A helix lined with hydrophobic side chains and edged with glutamates, together with a neighboring loop, forms the surface that this binder covers. The target is an ArsR family transcriptional regulator from Streptomyces, and the binder is a 63-residue miniprotein that meets it with two helices. All structures and binding effects described here come from computation, not experiment.

Target sequence: MLVPRTPQHSVHLADPRALRAYTHPTRMKLVGLLRVEGPFTATRAAELTGESVASCSYHLRMLEKYGLVEEAEGGQGREKPWRATARYTDWQDADSEAAEALSMAVVERYFELMAHAIETRQQLPREWREAEQFGDDIVYLTAAELAQLRERLSALLEPYGERFNDASRRPEGAEPVTMLHIAFRNRRGETAP

Starting binder: NKKELEEQLKRLQKLKAYNQRIKKKLDENAEDDDNAKLAHFVAILIDILSAMIEAVKEQIAKA

Modelled complex:
Amino acid sequence: MLVPRTPQHSVHLADPRALRAYTHPTRMKLVGLLRVEGPFTATRAAELTGESVASCSYHLRMLEKYGLVEEAEGGQGREKPWRATARYTDWQDADSEAAEALSMAVVERYFELMAHAIETRQQLPREWREAEQFGDDIVYLTAAELAQLRERLSALLEPYGERFNDASRRPEGAEPVTMLHIAFRNRRGETAP
Amino acid sequence: NKKELEEQLKRLQKLKAYNQRIKKKLDENAEDDDNAKLAHFVAILIDILSAMIEAVKEQIAKA
């Protein structure tokens, strides 16, 4: 049994060519869809993205070249499904024009996803609308307190980690939820962009 | 390069317009407290997108 390994927590990109390969809007969308709805075939990818099967197949092969996706076993047809190799993509150590472009593209993608979620929110069942959160806050913390809160959040989420890797662990009614964890010190008195 | 920056600018402008349409719809039903809170959040997103657009325009001018 050479079944695909449990996906890694993150995949690290440092090569500018890998960074540029991931930066493409269709390829970023495919990786995100595979993390949420995968594994699936290029044919299904075409249905989900509105792209042609040939286009999705090309993009998936480009992503495979740099370790972002891989072919998986299973499926009902003769076409092998694809899956994401990791839950997250990390490029923090890369200091290049390509890394900056990727960071901006990721921000753009999340703005699109948040807008879509807000636009379509009224189509959700009431229990889901009431559970969702869109908001911001300002909290006065020391660096140590911020680090502690980050650790506590990670601990709260840890029991759910197995559900990403193993669909049989998901209770009935579980849906993929995007959670963005953004907390930063305000740069008061500094020149803003 | 300059061409990539111009394409990025077009995408950001479309995204800003999309968020503006969402905010307009929320504002039309602002008596709902939920819509008012979402509109506030979307206004923040629009301000950030505006800042990103200006930054990219500056980069294009330098290219």

The binder's first helix runs past target residues E108, E112, A115 and E119. Its second covers F111, M114 and I118 and reaches the loop from F134 to D136. Throughout, residues numbered 100 or higher are the target's, and lower numbers are the binder's. Each variant is made from the current lead, the best design so far, and compared with it.

Y to A at position 18, paired with I to V at position 48, is a predicted loss for binding. Y18 lies against A115 and E119 and hydrogen-bonds to the latter, while alanine makes no lasting contact. V48 still touches F111, as isoleucine does. The missing tyrosine is the likelier cause, though the pair leaves that open. The starting design stays the lead.

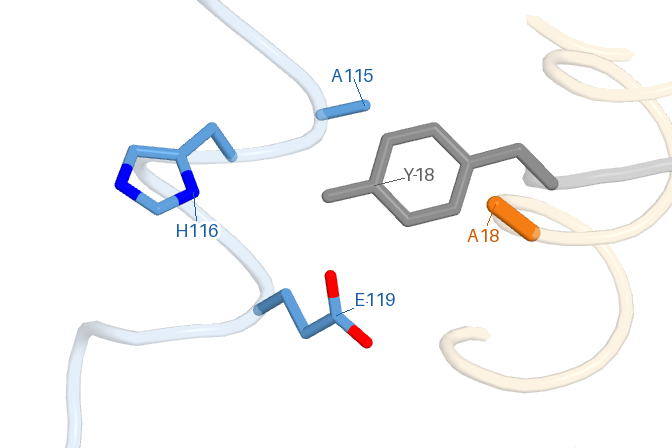
Y to A at position 18, with the old side chain in gray, the new one in orange, and target A115, H116 and E119 in blue. Here and below, any dashes link polar atoms that lie close in one sampled model; the text counts only contacts that most of the models share.

With D to L at position 34, the modelled binder appears to bind the target less tightly. D34 forms a salt bridge with R121, whereas leucine only rests against it. Losing the charge pair probably outweighs a new contact between Y18 and H116, and the change is dropped.

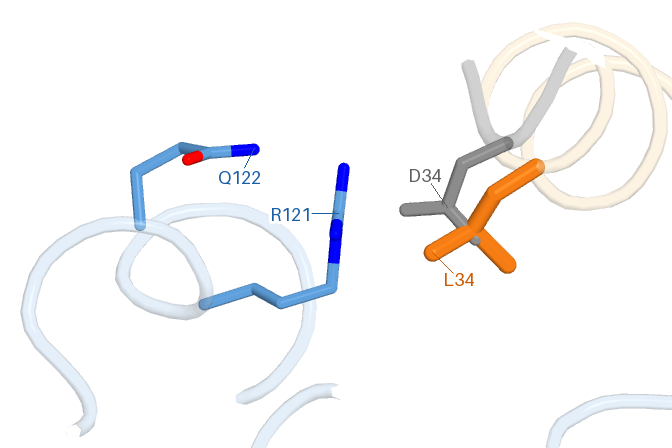
D to L at position 34, beside target R121 and Q122.

The variant with Y to R at position 18 gives a predicted affinity gain. Arginine keeps the contacts with A115 and E119 and replaces the hydrogen bond with a salt bridge to E119. A long side chain with a positive tip seems well suited to this acidic edge. The current lead now carries R18.

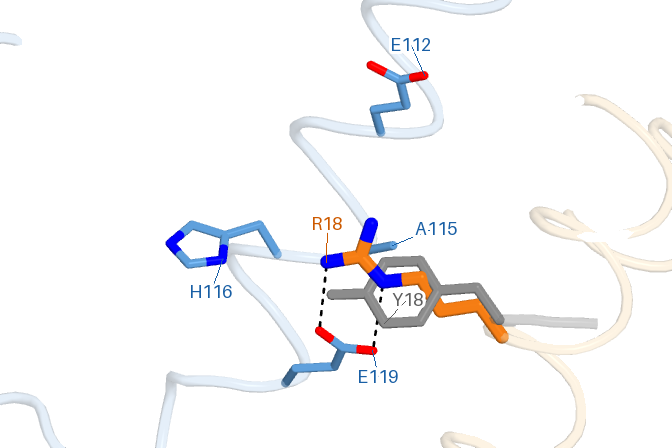
Y to R at position 18, with target E112, A115, H116 and E119.

L to K at position 38 is a computed loss for binding. Leucine sits against the hydrophobic I118 and F134. Lysine keeps F134 but leaves I118 and brings its positive charge close to R121. Repulsion is a plausible cause, despite a new hydrogen bond from N35 to R121. L38 stays.

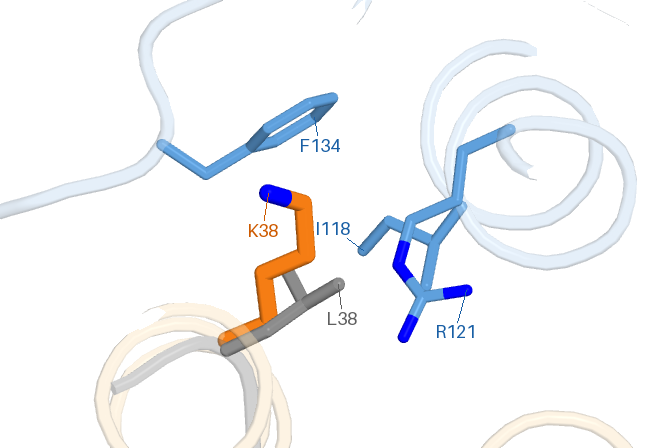
L to K at position 38, near target I118, R121 and F134.

With F to D at position 41, the binder is predicted to bind far less tightly. The ring's contacts with M114, F134 and G135 disappear, and the aspartate lands near the similarly negative D136. I44 also loses touch with D136 and P193. Lost packing and repulsion likely compound each other, and the lead keeps F41.

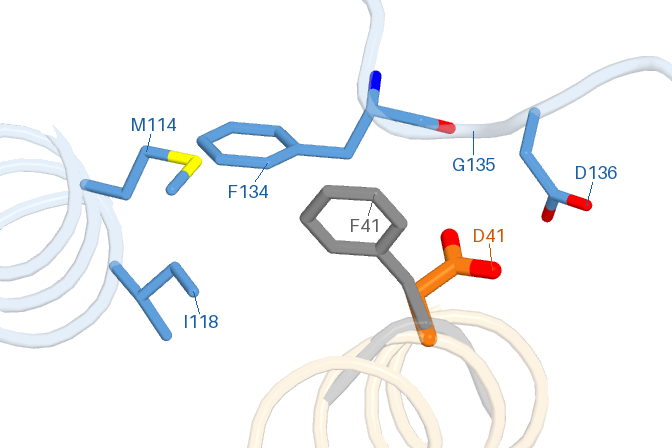
F to D at position 41, among target M114, I118, F134, G135 and D136.

The variant with Q to R at position 8 comes out at about the same predicted affinity. A hydrogen bond to E108 becomes a salt bridge, the arginine touches M104, and M52 reaches F111. These contacts do not explain the lack of benefit. Q8 is retained.

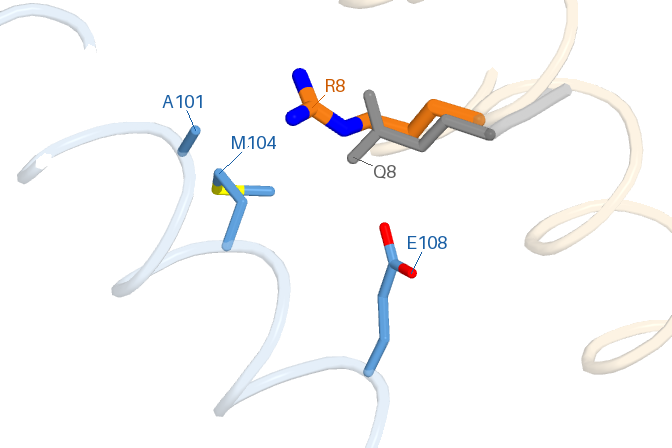
Q to R at position 8, with target A101, M104 and E108.

I to S at position 44, together with Q to K at position 59, is a predicted gain for binding. Serine trades isoleucine's packing against D136 and P193 for a hydrogen bond to D136. K59 forms a salt bridge with E100, where glutamine has no stable partner, and M52 picks up F111. Both new side chains suit acidic neighbors, so either or both could be responsible. Both join the current lead.

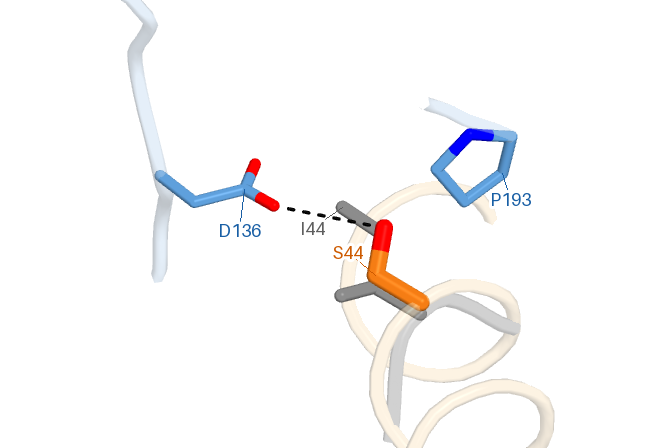
I to S at position 44, beside target D136 and P193.

With L to A at position 15 and L to R at position 38, the modelled binder appears to bind far less tightly. Alanine gives up the contacts of L15 with F111 and E112. R38, like lysine before it, leaves I118 and puts a positive charge beside R121, while R18 stops packing against E119. Either change could do harm, and neither is kept.

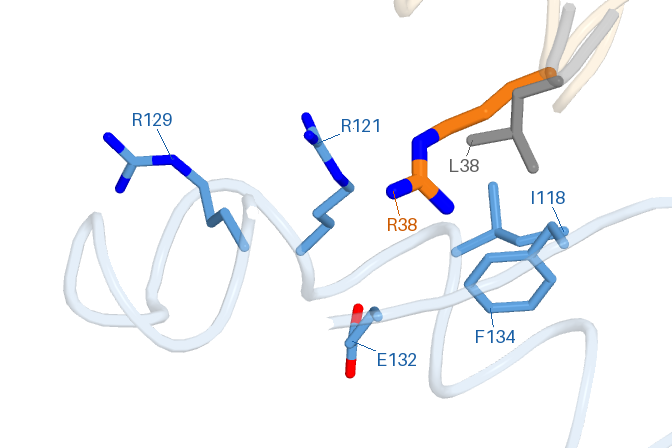
L to R at position 38, with target I118, R121, R129, E132 and F134.

The variant with N to Y at position 19 brings a predicted affinity gain. Asparagine only grazes A115. Tyrosine lies against F111 and A115 and hydrogen-bonds to the backbone of both, and L15 adds a contact with E108. The larger side chain seems to span a gap, using both its ring and its hydroxyl. Y19 enters the current lead.

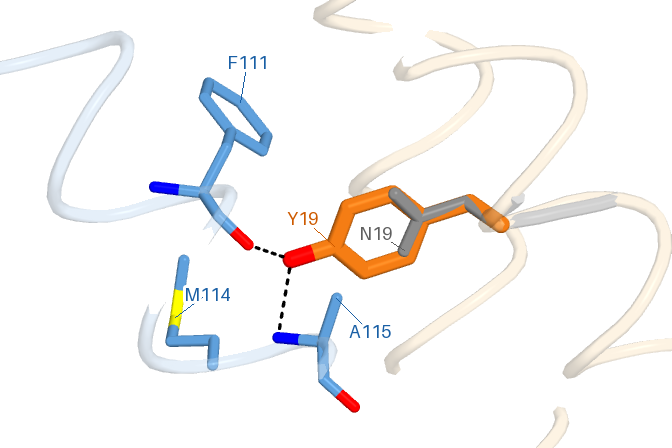
N to Y at position 19, facing target F111, M114 and A115.

Y to N at position 19, combined with S to K at position 44, is a computed loss for binding. The reversal gives up the tyrosine's packing and hydrogen bonds, along with the contact between L15 and E108. S44 only brushes D136 and P193 in the current lead, and lysine makes a salt bridge with D136. Whatever that bridge is worth, it apparently cannot replace Y19. The lead is unchanged.

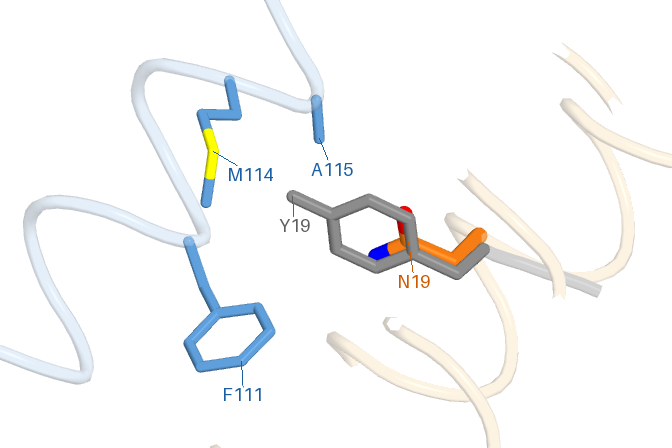
Y to N at position 19, facing target F111, M114 and A115.

With R to N at position 11, the binder is expected to bind about as tightly. A salt bridge with E108 dwindles to a glancing contact. The bridge may contribute little, as often happens when water competes for the charges. The lead keeps R11.

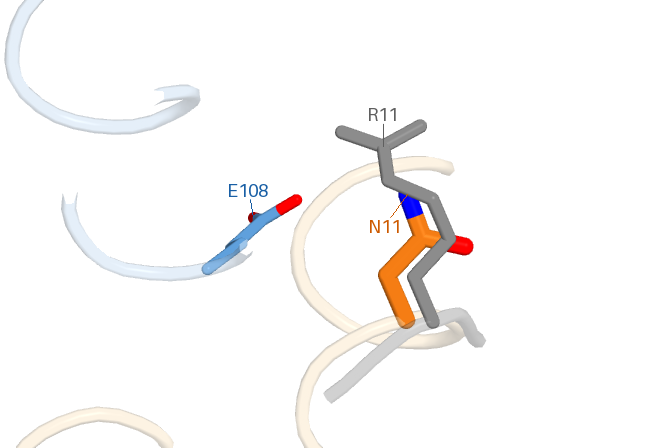
R to N at position 11, beside target E108.

The variant with Y to L at position 19 and L to F at position 38 shows a predicted affinity loss. L19 touches A115 but loses F111 and the backbone hydrogen bonds. F38 keeps I118 and F134 and adds R121. Among shifts elsewhere, Q8 and L15 let go of E108. Removing tyrosine is the likelier cost, though phenylalanine is not tested alone. Both changes are dropped.

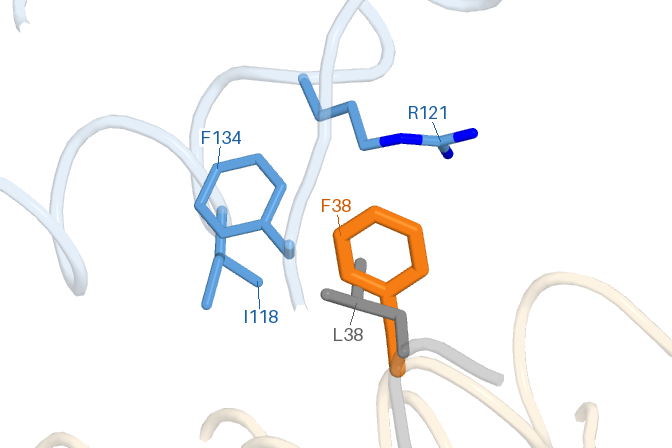
L to F at position 38, near target I118, R121 and F134.

R to S at position 11 is predicted to be roughly binding-neutral. Serine offers E108 a hydrogen bond in place of the salt bridge, again suggesting that this position does not need a charge. The current lead stands.

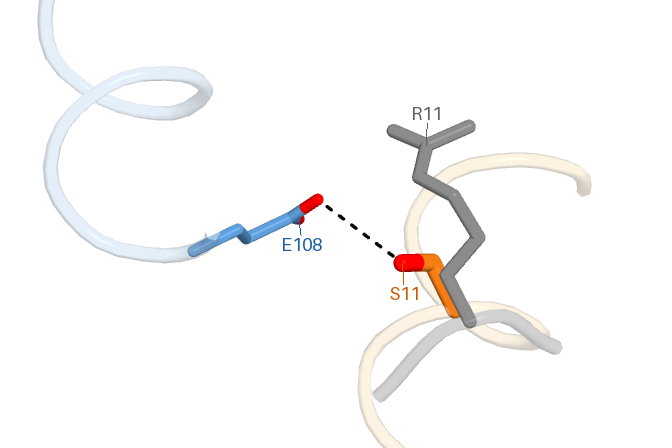
R to S at position 11, beside target E108.

With I to H at position 22, the modelled binder appears to bind less tightly. Isoleucine nestles against A115, I118 and E119. Histidine keeps only E119, to which it hydrogen-bonds, and Q8 and L15 again lose E108. The polar contact seems a poor exchange for hydrophobic packing, and I22 stays.

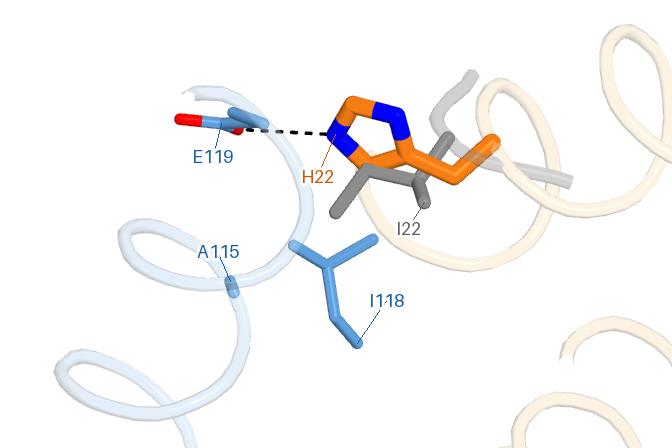
I to H at position 22, with target A115, I118 and E119.

The variant with L to P at position 38 lands near parity in predicted affinity. Proline touches R121 instead of I118 and F134, and it usually strains a helix. New contacts may compensate: V42 meets I118, while D34 gains a backbone hydrogen bond with R121 and a salt bridge with R129. The change is not carried forward.

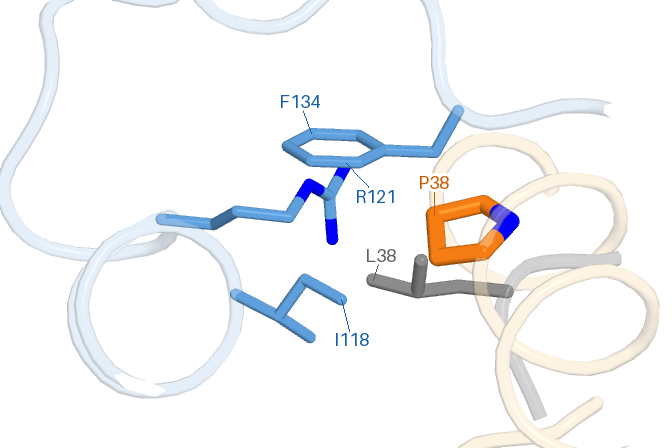
L to P at position 38, near target I118, R121 and F134.

The best design overall carries Y to R at position 18, N to Y at position 19, I to S at position 44 and Q to K at position 59. It is predicted to bind far better than the starting design, and its interface is modelled with confidence.

Final binder: NKKELEEQLKRLQKLKARYQRIKKKLDENAEDDDNAKLAHFVASLIDILSAMIEAVKEKIAKA

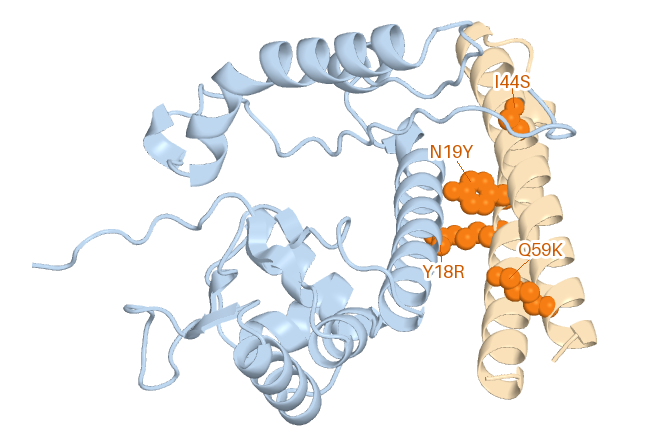
The final complex, with the target in pale blue, the binder in pale orange and the side chains that differ from the start as orange spheres.

Against this target, the predictions favor a hydrophobic center. Binder residues L15, L45, I48, L49 and M52 surround target F111, I22 and L38 cover I118, and F41 rests on the loop. Beside that center, they favor a tyrosine at position 19 that reaches the target's backbone and an arginine at 18 that pairs with E119. S44 and K59 help as a pair, although neither keeps a firm contact in the final model.

Positions 8 and 11, which face E108, fare about the same with or without a positive charge, and position 38 tolerates proline. The predictions argue against a positive charge at 38 near R121, an aspartate at 41 near D136, a histidine at 22 and, at least in the starting design, a leucine at 34. Alanine at 15 or 18 also looks best avoided, though that evidence comes only from paired changes.